The target is the Fe-S cluster assembly iron-binding protein IscA from Hamadaea.

Target sequence: MLAVTERAADAIRALTDAPQIPDGSGLRISSGEGAGTLQLSLVAAPADGDQILSSGDALLFLDSDATLLLDEKMIDATMTDGGEIQFVLADQELDR

Starting nanobody, numbered sequentially along the chain: EVQLVESGGGLVQAGGSLRLSCVASGITVEDNELAWYRQPPGNERDWVATIIGRIRLYADSVKGRFTVSRDNAKNTLYLQMNSLEPEDTATYYCWDNNNAIWGQGTLVTVSS

The predicted pose of the binder on its target:
């Protein structure tokens, strides 16, 4: 399962906290328009079959392909002085 | 017609830097979801970085070393690659998700 850091949750909240963005909106990671690609979008609701990840009010949706690809990963973020949001997808270190 | 033309690849020693360019026509780089992918020799194409609006998304293997950016006036996407390692050796491709279009690729070879 993809883990969401507090910084990534804050960044997602910042992206969805605008007057024209409906409540329940989230960041979606899904299969892109080409084989083996990914895409990002802001959506008002998850699609059928999406994995729904929540951290407080922050919502992240994964389609079935992204769910498999991002299993055992984490998403983190930083925000730059210029207003850019930088996300990183990293491996979780599982020690068992 | 949408076209993406990569350039800036070459041979570089480990620890070096290189900037790749992707000149776009038929689209506006500011408006589209664009990405860099790379295909190491004999391997599948791997995602590197994505840019859409103010969002930049990076693979962990390149975080802190690579920076994706764009110059709207030149309609060009960039990948600044620092602290290059032999594992970064690959053909690098520009991808426009909105039109499902790949560039032809530019080869980066990092020698130890």
């Amino acid at each position: 399962m993809l883990a969401v850091t507090e910084r990534a949750a804050d960044a997602i909240r910042a992206l969805t906290d605008a007057p024209q963005i409906p409540d329940g909106s989230g960041l979606r990671i899904s299969s892109g328009e080409g084989a083996g690609t990914l895409q990002l979008s802001l959506v008002a609701a998850p699609a059928d079959g999406d994995q729904i990840l929540s951290s407080g009010d922050a919502l992240l949706f994964l389609d079935s392909d992204a769910t498999l690809l991002l299993d055992e990963k984490m998403i983190d973020a930083t925000m730059t002085d210029g207003g850019e949001i930088q996300f990183v997808l990293a491996d979780q270190e599982l020690d068992r | 017609e949408v076209q993406l033309v990569e350039s800036g690849g070459g041979l570089v020693q480990a620890g070096g830097s290189l900037r790749l360019s992707c000149v776009a026509s038929g689209i506006t780089v500011e408006d589209n979801e664009l990405a860099w992918y790379r295909q190491p020799p004999g391997n599948e194409r791997d995602w590197v970085a994505t840019i859409i609006g103010r969002i930049r998304l990076y693979a962990d293997s390149v975080k802190g070393r690579f920076t994706v950016s764009r110059d709207n006036a030149k309609n060009t996407l960039y990948l600044q690659m620092n602290s290059l390692e032999p594992e970064d050796t690959a053909t690098y491709y520009c991808w426009d998700n909105n039109n499902a279009i790949w560039g032809q690729g530019t080869l980066v070879t990092v020698s130890s």

All structures and binding changes here are computed predictions, not experimental observations.

## Trial 1

What happens when the nanobody changes arginine 54 to leucine and asparagine 97 to aspartate?

It ranks far lower than the baseline, the best design so far, which remains the starting sequence. No reliable pose emerges. Asn97, in CDR3, hydrogen-bonds to target Gln39 and the backbone of target Glu33. Aspartate cannot donate hydrogen bonds and may repel that glutamate, though the leucine could also contribute.

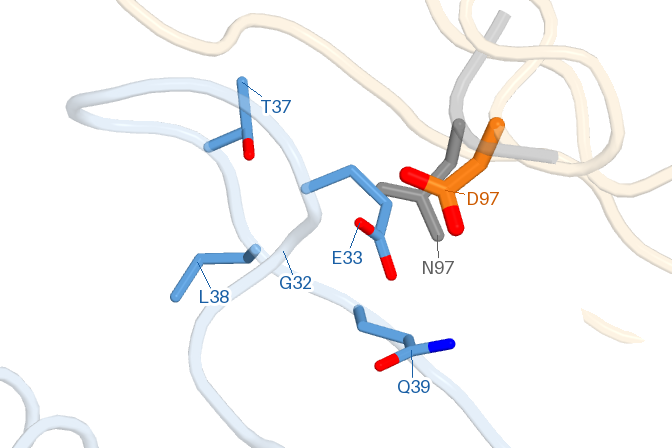
Asparagine 97 to aspartate near target Glu33 and Gln39, with the old side chain gray, the new one orange and target residues blue. The close-ups each come from a single predicted structure, whose polar contacts are dashed; only those that persist from model to model count as bonds in the text.

## Trial 2

How do glutamate 33 to leucine and leucine 57 to isoleucine fare?

They bring a large predicted loss, and the complex becomes uncertain. The binder's Glu33, in CDR1, hydrogen-bonds to the backbone of target Leu40, which a leucine side chain cannot do. Isoleucine may also fit differently where Leu57, in CDR2, rests against target Leu40, Phe87 and Leu89.

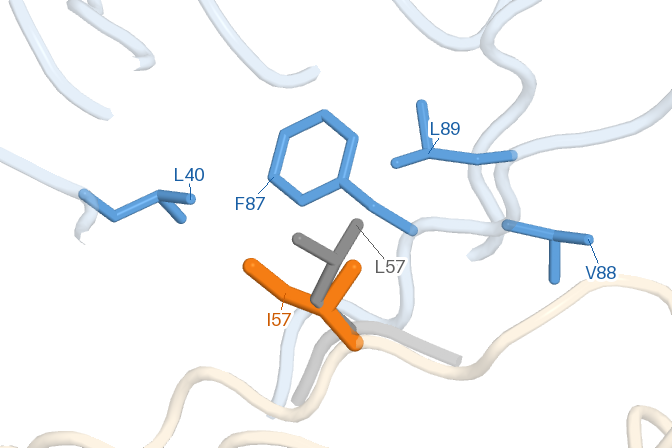
Leucine 57 to isoleucine, overlaid on the baseline pose beside target Leu40, Phe87 and Leu89.

## Trial 3

What about tyrosine 58 to glutamine with alanine 59 to proline?

This pair ranks higher and becomes the baseline. Gln58 hydrogen-bonds to target Gln86, where tyrosine only packed, and keeps the backbone bonds to target Phe87 and Leu89. Pro59 makes little contact but may stiffen this stretch. The binder's Trp47 also gains contact with target Leu38. Neither mutation can be credited alone.

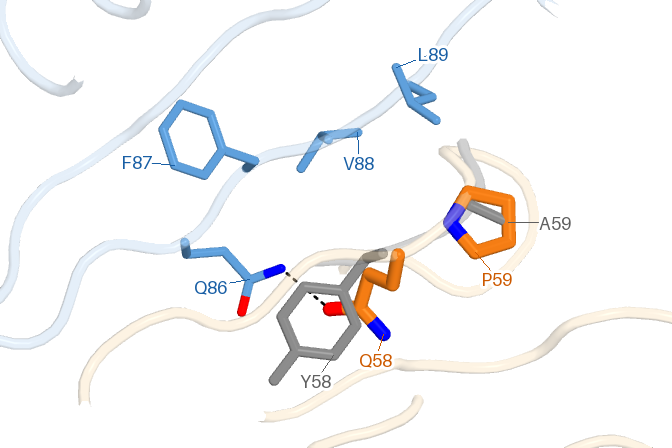
Tyrosine 58 to glutamine and alanine 59 to proline along target Gln86 to Leu89.

## Trial 4

What follows from glutamate 33 to threonine and arginine 56 to lysine?

The variant scores far below the baseline, with no dependable pose. Lysine retains the charge that lets Arg56 form a salt bridge with target Glu84. Threonine is the more drastic substitution and may be too short to reach the backbone of target Leu40.

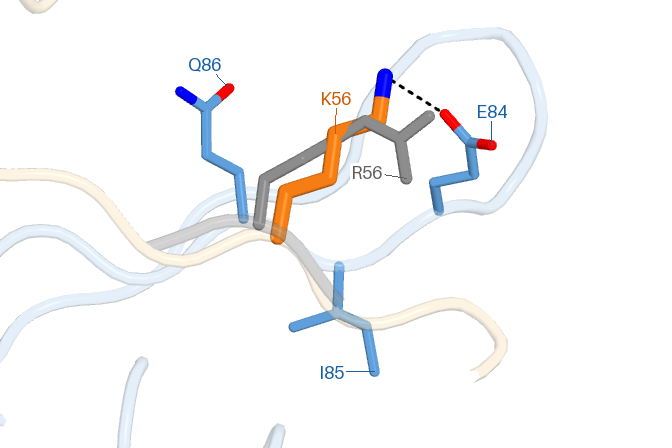
Arginine 56 to lysine near target Glu84, Ile85 and Gln86.

## Trial 5

How does the design respond to arginine 54 to tyrosine and leucine 57 to lysine?

It is predicted to bind far more weakly, and its placement is uncertain. Lysine would put a charge among the hydrophobic target residues Leu40, Phe87 and Leu89, a plausible penalty. Tyrosine may also forfeit the hydrogen bond that Arg54 makes in this baseline to the backbone of target Ala14.

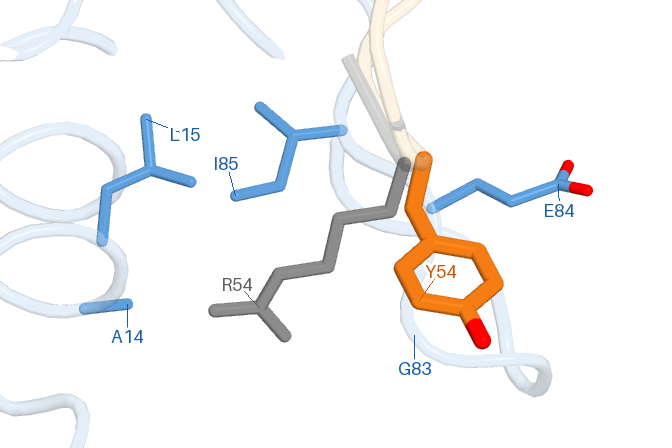
Arginine 54 to tyrosine, overlaid on the baseline pose near target Ala14, Leu15 and Ile85.

## Trial 6

And arginine 56 to glutamine with asparagine 97 to arginine?

Together they underperform badly in silico, leaving no trustworthy complex. Neutral glutamine cannot form the salt bridge to target Glu84. Arginine's charge might seem to suit target Glu33, but its length may spoil the close hydrogen bonding of Asn97.

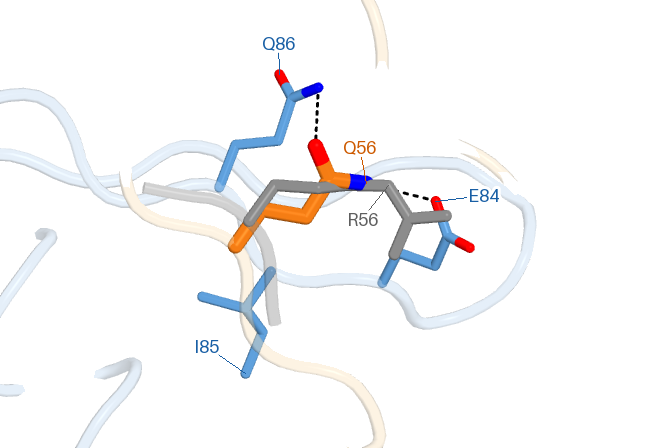
Arginine 56 to glutamine beside target Glu84 and Gln86.

## Trial 7

What comes of arginine 56 to serine and leucine 57 to methionine?

The result is a predicted gain, and both mutations join the baseline. Met57 keeps leucine's contacts with target Leu40, Phe87 and Leu89 and also reaches target Ile29, as suits a longer, flexible hydrophobic side chain. Ser56 keeps the backbone bonds to target Ile85 and Phe87 but gives up the salt bridge, and Gln58 loses its bond to target Gln86. Deeper packing may outweigh these polar contacts.

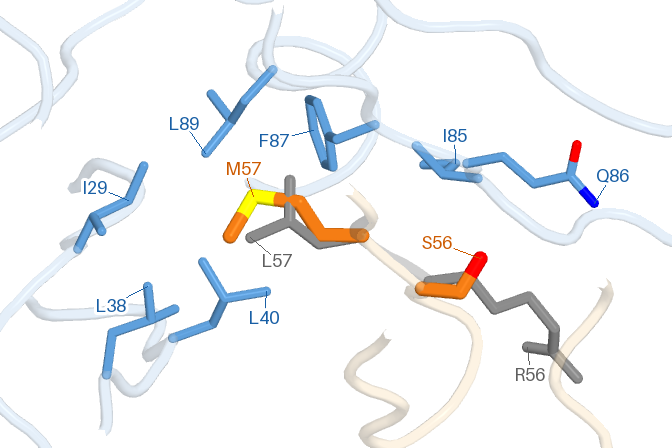
Leucine 57 to methionine and arginine 56 to serine near target Ile29, Leu40, Ile85 and Phe87.

## Trial 8

Where do tryptophan 95 to lysine and asparagine 97 to serine leave the design?

They leave it ranking far lower. The broad ring of Trp95 lies against the target loop at Glu33, Gly34 and Thr37, whereas lysine only grazes that glutamate. Ser97 loses asparagine's hydrogen bonds and hardly meets target Gln39. CDR3 thus gives up much of its contact.

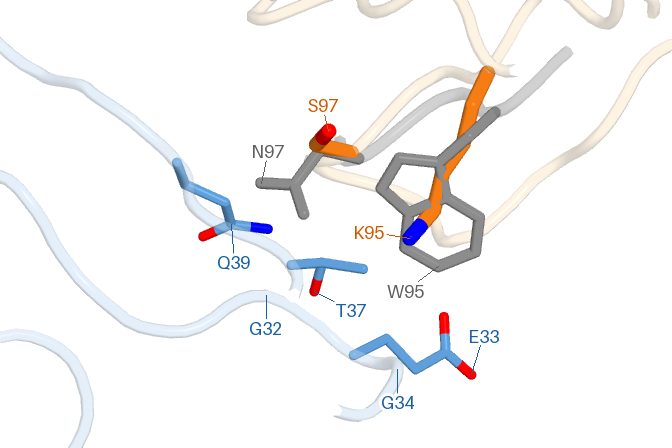
Asparagine 97 to serine and tryptophan 95 to lysine by target Glu33, Gly34, Thr37 and Gln39.

## Trial 9

What is the effect of arginine 54 to phenylalanine and methionine 57 to leucine?

The pair scores below the baseline. Phe54 packs against target Leu15, Glu84 and Ile85 but lacks the hydrogen bond Arg54 now makes to the backbone of target Gly83. Leu57 falls short of target Ile29, and the binder's Ile52 loses contact with target Leu40. The new aromatic packing apparently does not compensate.

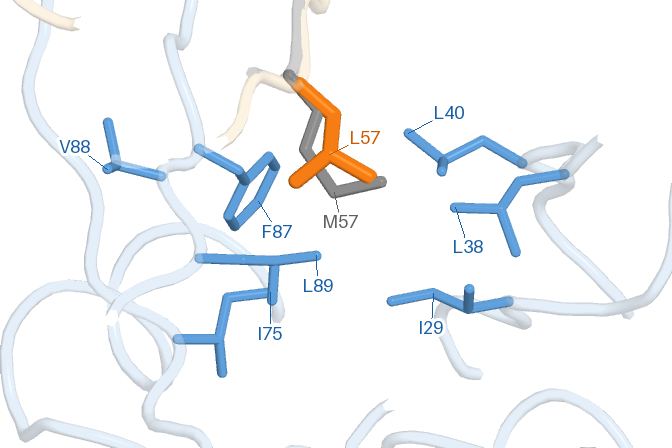
Methionine 57 to leucine among target Ile29, Leu40, Phe87 and Leu89.

## Trial 10

How do serine 56 to asparagine and asparagine 97 to phenylalanine compare with the baseline?

They produce a large predicted loss and an unresolved pose. Ser56 binds through its backbone, which asparagine could in principle preserve. The likelier cause is Phe97, whose bulky ring cannot hydrogen-bond to target Glu33 or Gln39.

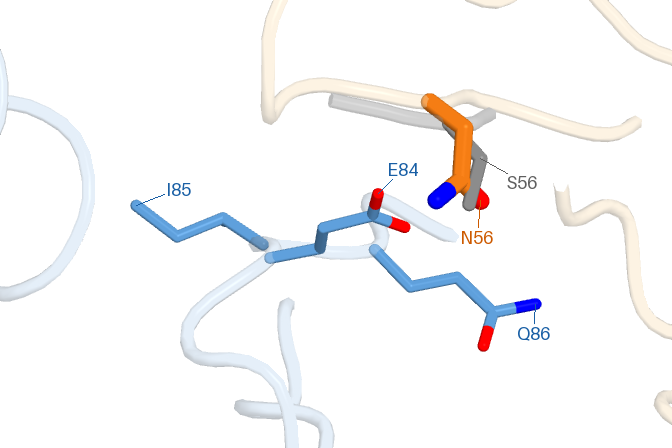
Serine 56 to asparagine near target Glu84, Ile85 and Gln86.

## Trial 11

What if the mutations are glutamate 33 to isoleucine and glutamine 58 to methionine?

Predicted binding is much weaker, with no convincing complex. Gln58 now contributes backbone bonds that methionine could also make. Suspicion falls more on Ile33, whose side chain offers no polar partner for the backbone of target Leu40.

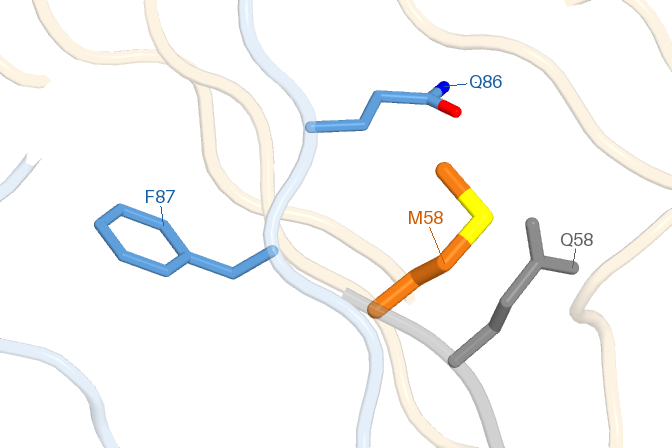
Glutamine 58 to methionine beside target Gln86 and Phe87.

## Trial 12

How does glutamate 33 to glutamine do alongside methionine 57 to leucine?

This variant ranks far lower and cannot be placed reliably. Earlier designs hold a pose with Leu57, which points toward Gln33. Glutamine has nearly glutamate's shape, so the negative charge, a strong hydrogen-bond acceptor, may be what matters beside target Leu40.

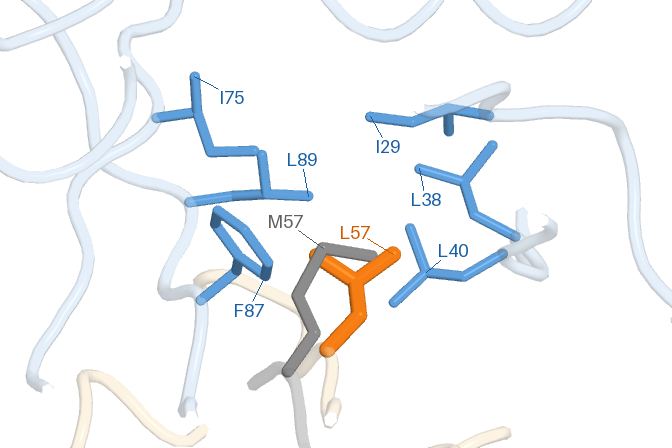
Methionine 57 to leucine near target Ile29, Leu38, Leu40 and Phe87.

## Trial 13

What results from glutamate 33 to isoleucine and alanine 100 to arginine?

The design underperforms heavily in silico, again without a credible pose. Isoleucine removes the side-chain bond to target Leu40. Arginine could attract target Glu33, against which the binder's Ala100 packs, but it may be too large. Either way, it does not rescue the variant.

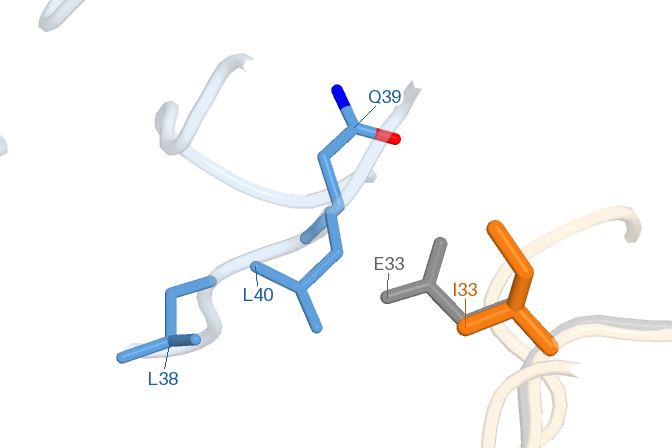
Glutamate 33 to isoleucine, overlaid on the baseline pose by target Leu38, Gln39 and Leu40.

## Trial 14

What do serine 56 to alanine and proline 59 to lysine do?

They score below the baseline, although direct contacts change little. Ala56 retains the backbone bonds to target Ile85 and Phe87, and Lys59, like proline, only brushes the target. The binder's Trp47 loses contact with target Leu38. Losing proline's rigidity may matter, but the contacts offer no clear explanation.

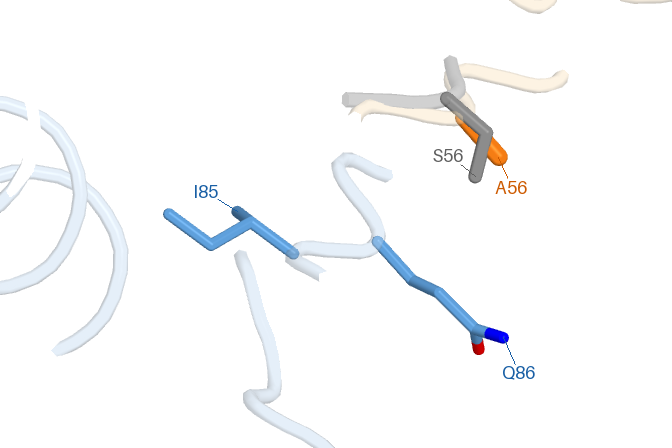
Serine 56 to alanine beside target Ile85 and Gln86.

## Trial 15

How about arginine 54 to tyrosine with asparagine 97 to glycine?

The predicted loss is large. Tyr54 packs against target Leu15, Glu84 and Ile85 but drops the bond to target Gly83. Gly97 bonds to target Gln39 through its backbone, yet neither it nor Trp95 now packs on target Glu33. A new bond from the binder's Glu33 to target Gln39 seems insufficient to offset these losses.

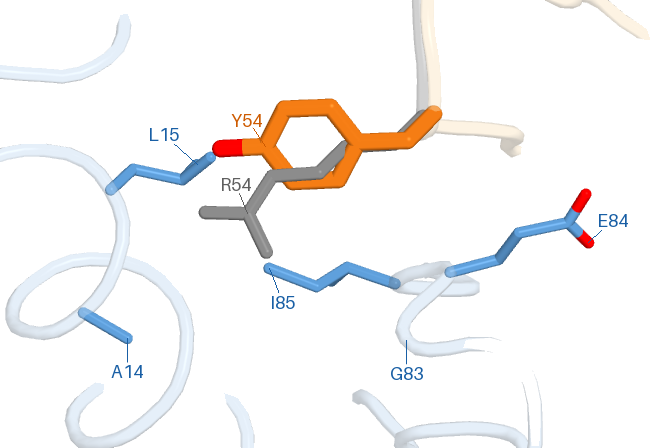
Arginine 54 to tyrosine near target Leu15, Gly83, Glu84 and Ile85.

## Trial 16

What happens with serine 56 to arginine and glutamine 58 to tyrosine?

The variant ranks about level with the baseline, which is kept. Arg56 restores the salt bridge to target Glu84, and both positions retain their backbone bonds. Meanwhile, Trp47 loses contact with target Leu38 and Arg54 its bond to target Gly83. Since this reverses half of each earlier gain at little cost, Met57, Pro59 or both may account for the improvement.

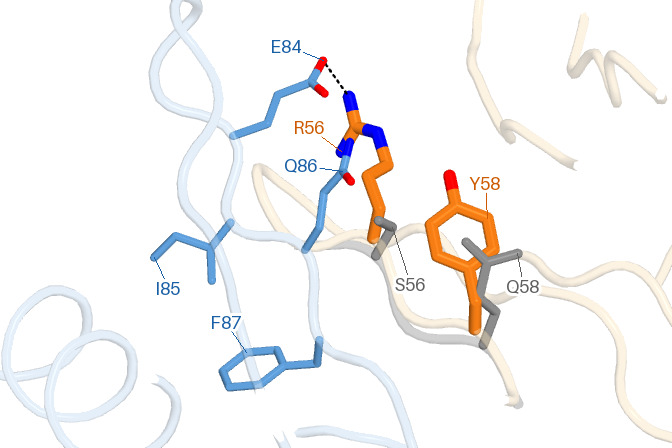
Serine 56 to arginine and glutamine 58 to tyrosine along target Glu84 to Phe87.

## Trial 17

How does the interface take arginine 54 to proline and methionine 57 to serine?

The variant is predicted to bind much more weakly, and no pose is well supported. Proline lacks a backbone NH and could disturb the pairing with target Ile85. Small, polar serine would probably leave the hydrophobic space around target Ile29 and Phe87 unfilled.

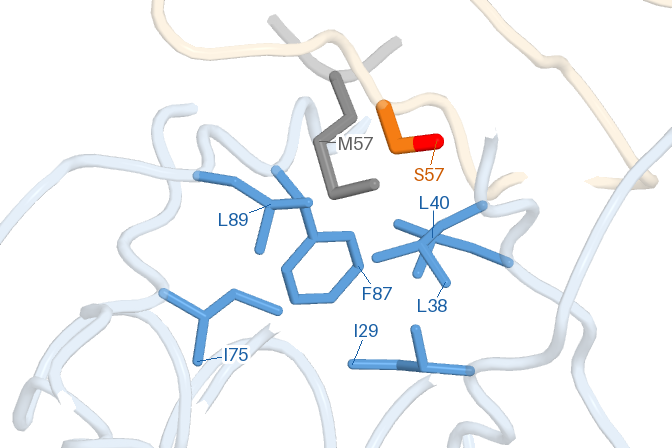
Methionine 57 to serine among target Ile29, Leu40, Phe87 and Leu89.

## Trial 18

What follows arginine 54 to lysine with methionine 57 to leucine?

The pair underperforms the baseline in silico. Lys54 keeps the positive charge and the backbone bond to target Ile85, and packs on target Glu84, but misses target Gly83. Leu57 again fails to reach target Ile29. Either lost contact could explain the decline.

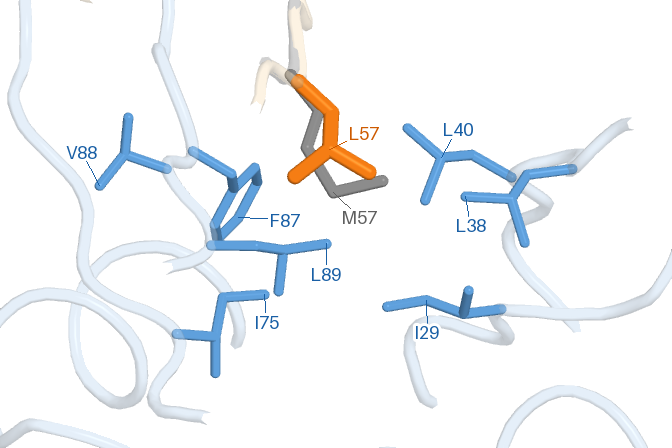
Methionine 57 to leucine beside target Ile29, Leu40 and Leu89.

## Trial 19

Where does methionine 57 to leucine with alanine 100 to serine rank?

It ranks far lower. Leu57 trades contact with target Ile29 for target Val88, and the binder's Ile52 comes away from target Leu40. Ser100 scarcely meets target Glu33, and Asn97 stops packing against that residue too. The drop exceeds those of trials 9 and 18, which also carry Leu57, suggesting that CDR3 is sensitive even to an added hydroxyl.

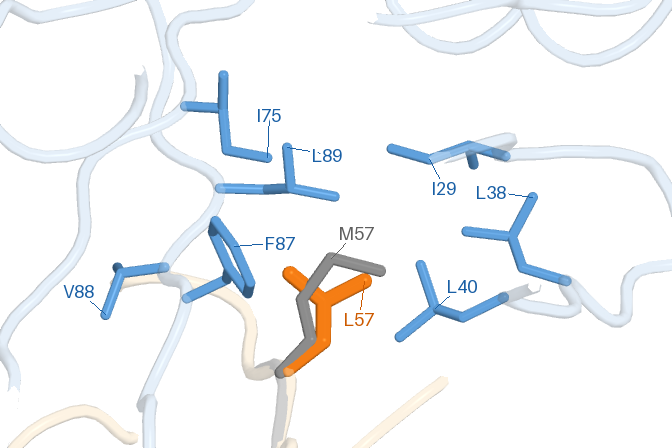
Methionine 57 to leucine near target Ile29, Leu40, Val88 and Leu89.

## The resulting design

The best design overall comes from trial 7 and carries Ser56, Met57, Gln58 and Pro59. It ranks higher than the start, and its interface is predicted with confidence.

Its sequence is: EVQLVESGGGLVQAGGSLRLSCVASGITVEDNELAWYRQPPGNERDWVATIIGRISMQPDSVKGRFTVSRDNAKNTLYLQMNSLEPEDTATYYCWDNNNAIWGQGTLVTVSS

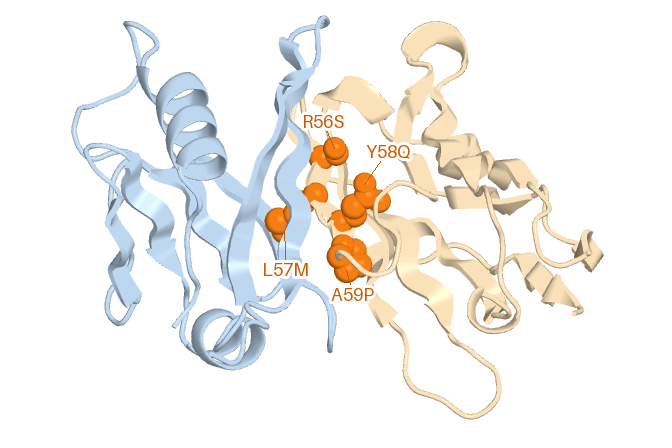
The whole final complex, with the target pale blue, the binder pale orange and side chains that differ from the start as orange spheres.

## What this target wants from a binder

The predictions favor backbone pairing of binder positions 54, 56, 58 and 60 with the target strand from Ile85 to Leu89. Side chains at 56 and 58 have some latitude, and the salt bridge to target Glu84 appears optional. Arginine is favored at 54, where it can reach the target backbone, and proline at 59.

Hydrophobic binder residues Trp47, Ile52, Ile55 and Met57 cover the target's Leu15, Ile29, Leu38, Leu40, Phe87 and Leu89. Position 57 appears to want a long, flexible, nonpolar side chain.

Elsewhere, the predictions favor keeping binder Glu33 to bond with the backbone of target Leu40, and broad Trp95, polar Asn97 and small Ala100 against the target loop around its own Glu33.

They argue against replacing binder Glu33 or Asn97, since every such variant suffers a large predicted loss, and against charged or small polar residues at 57. All mutations come in pairs, so these preferences for individual positions remain inferences.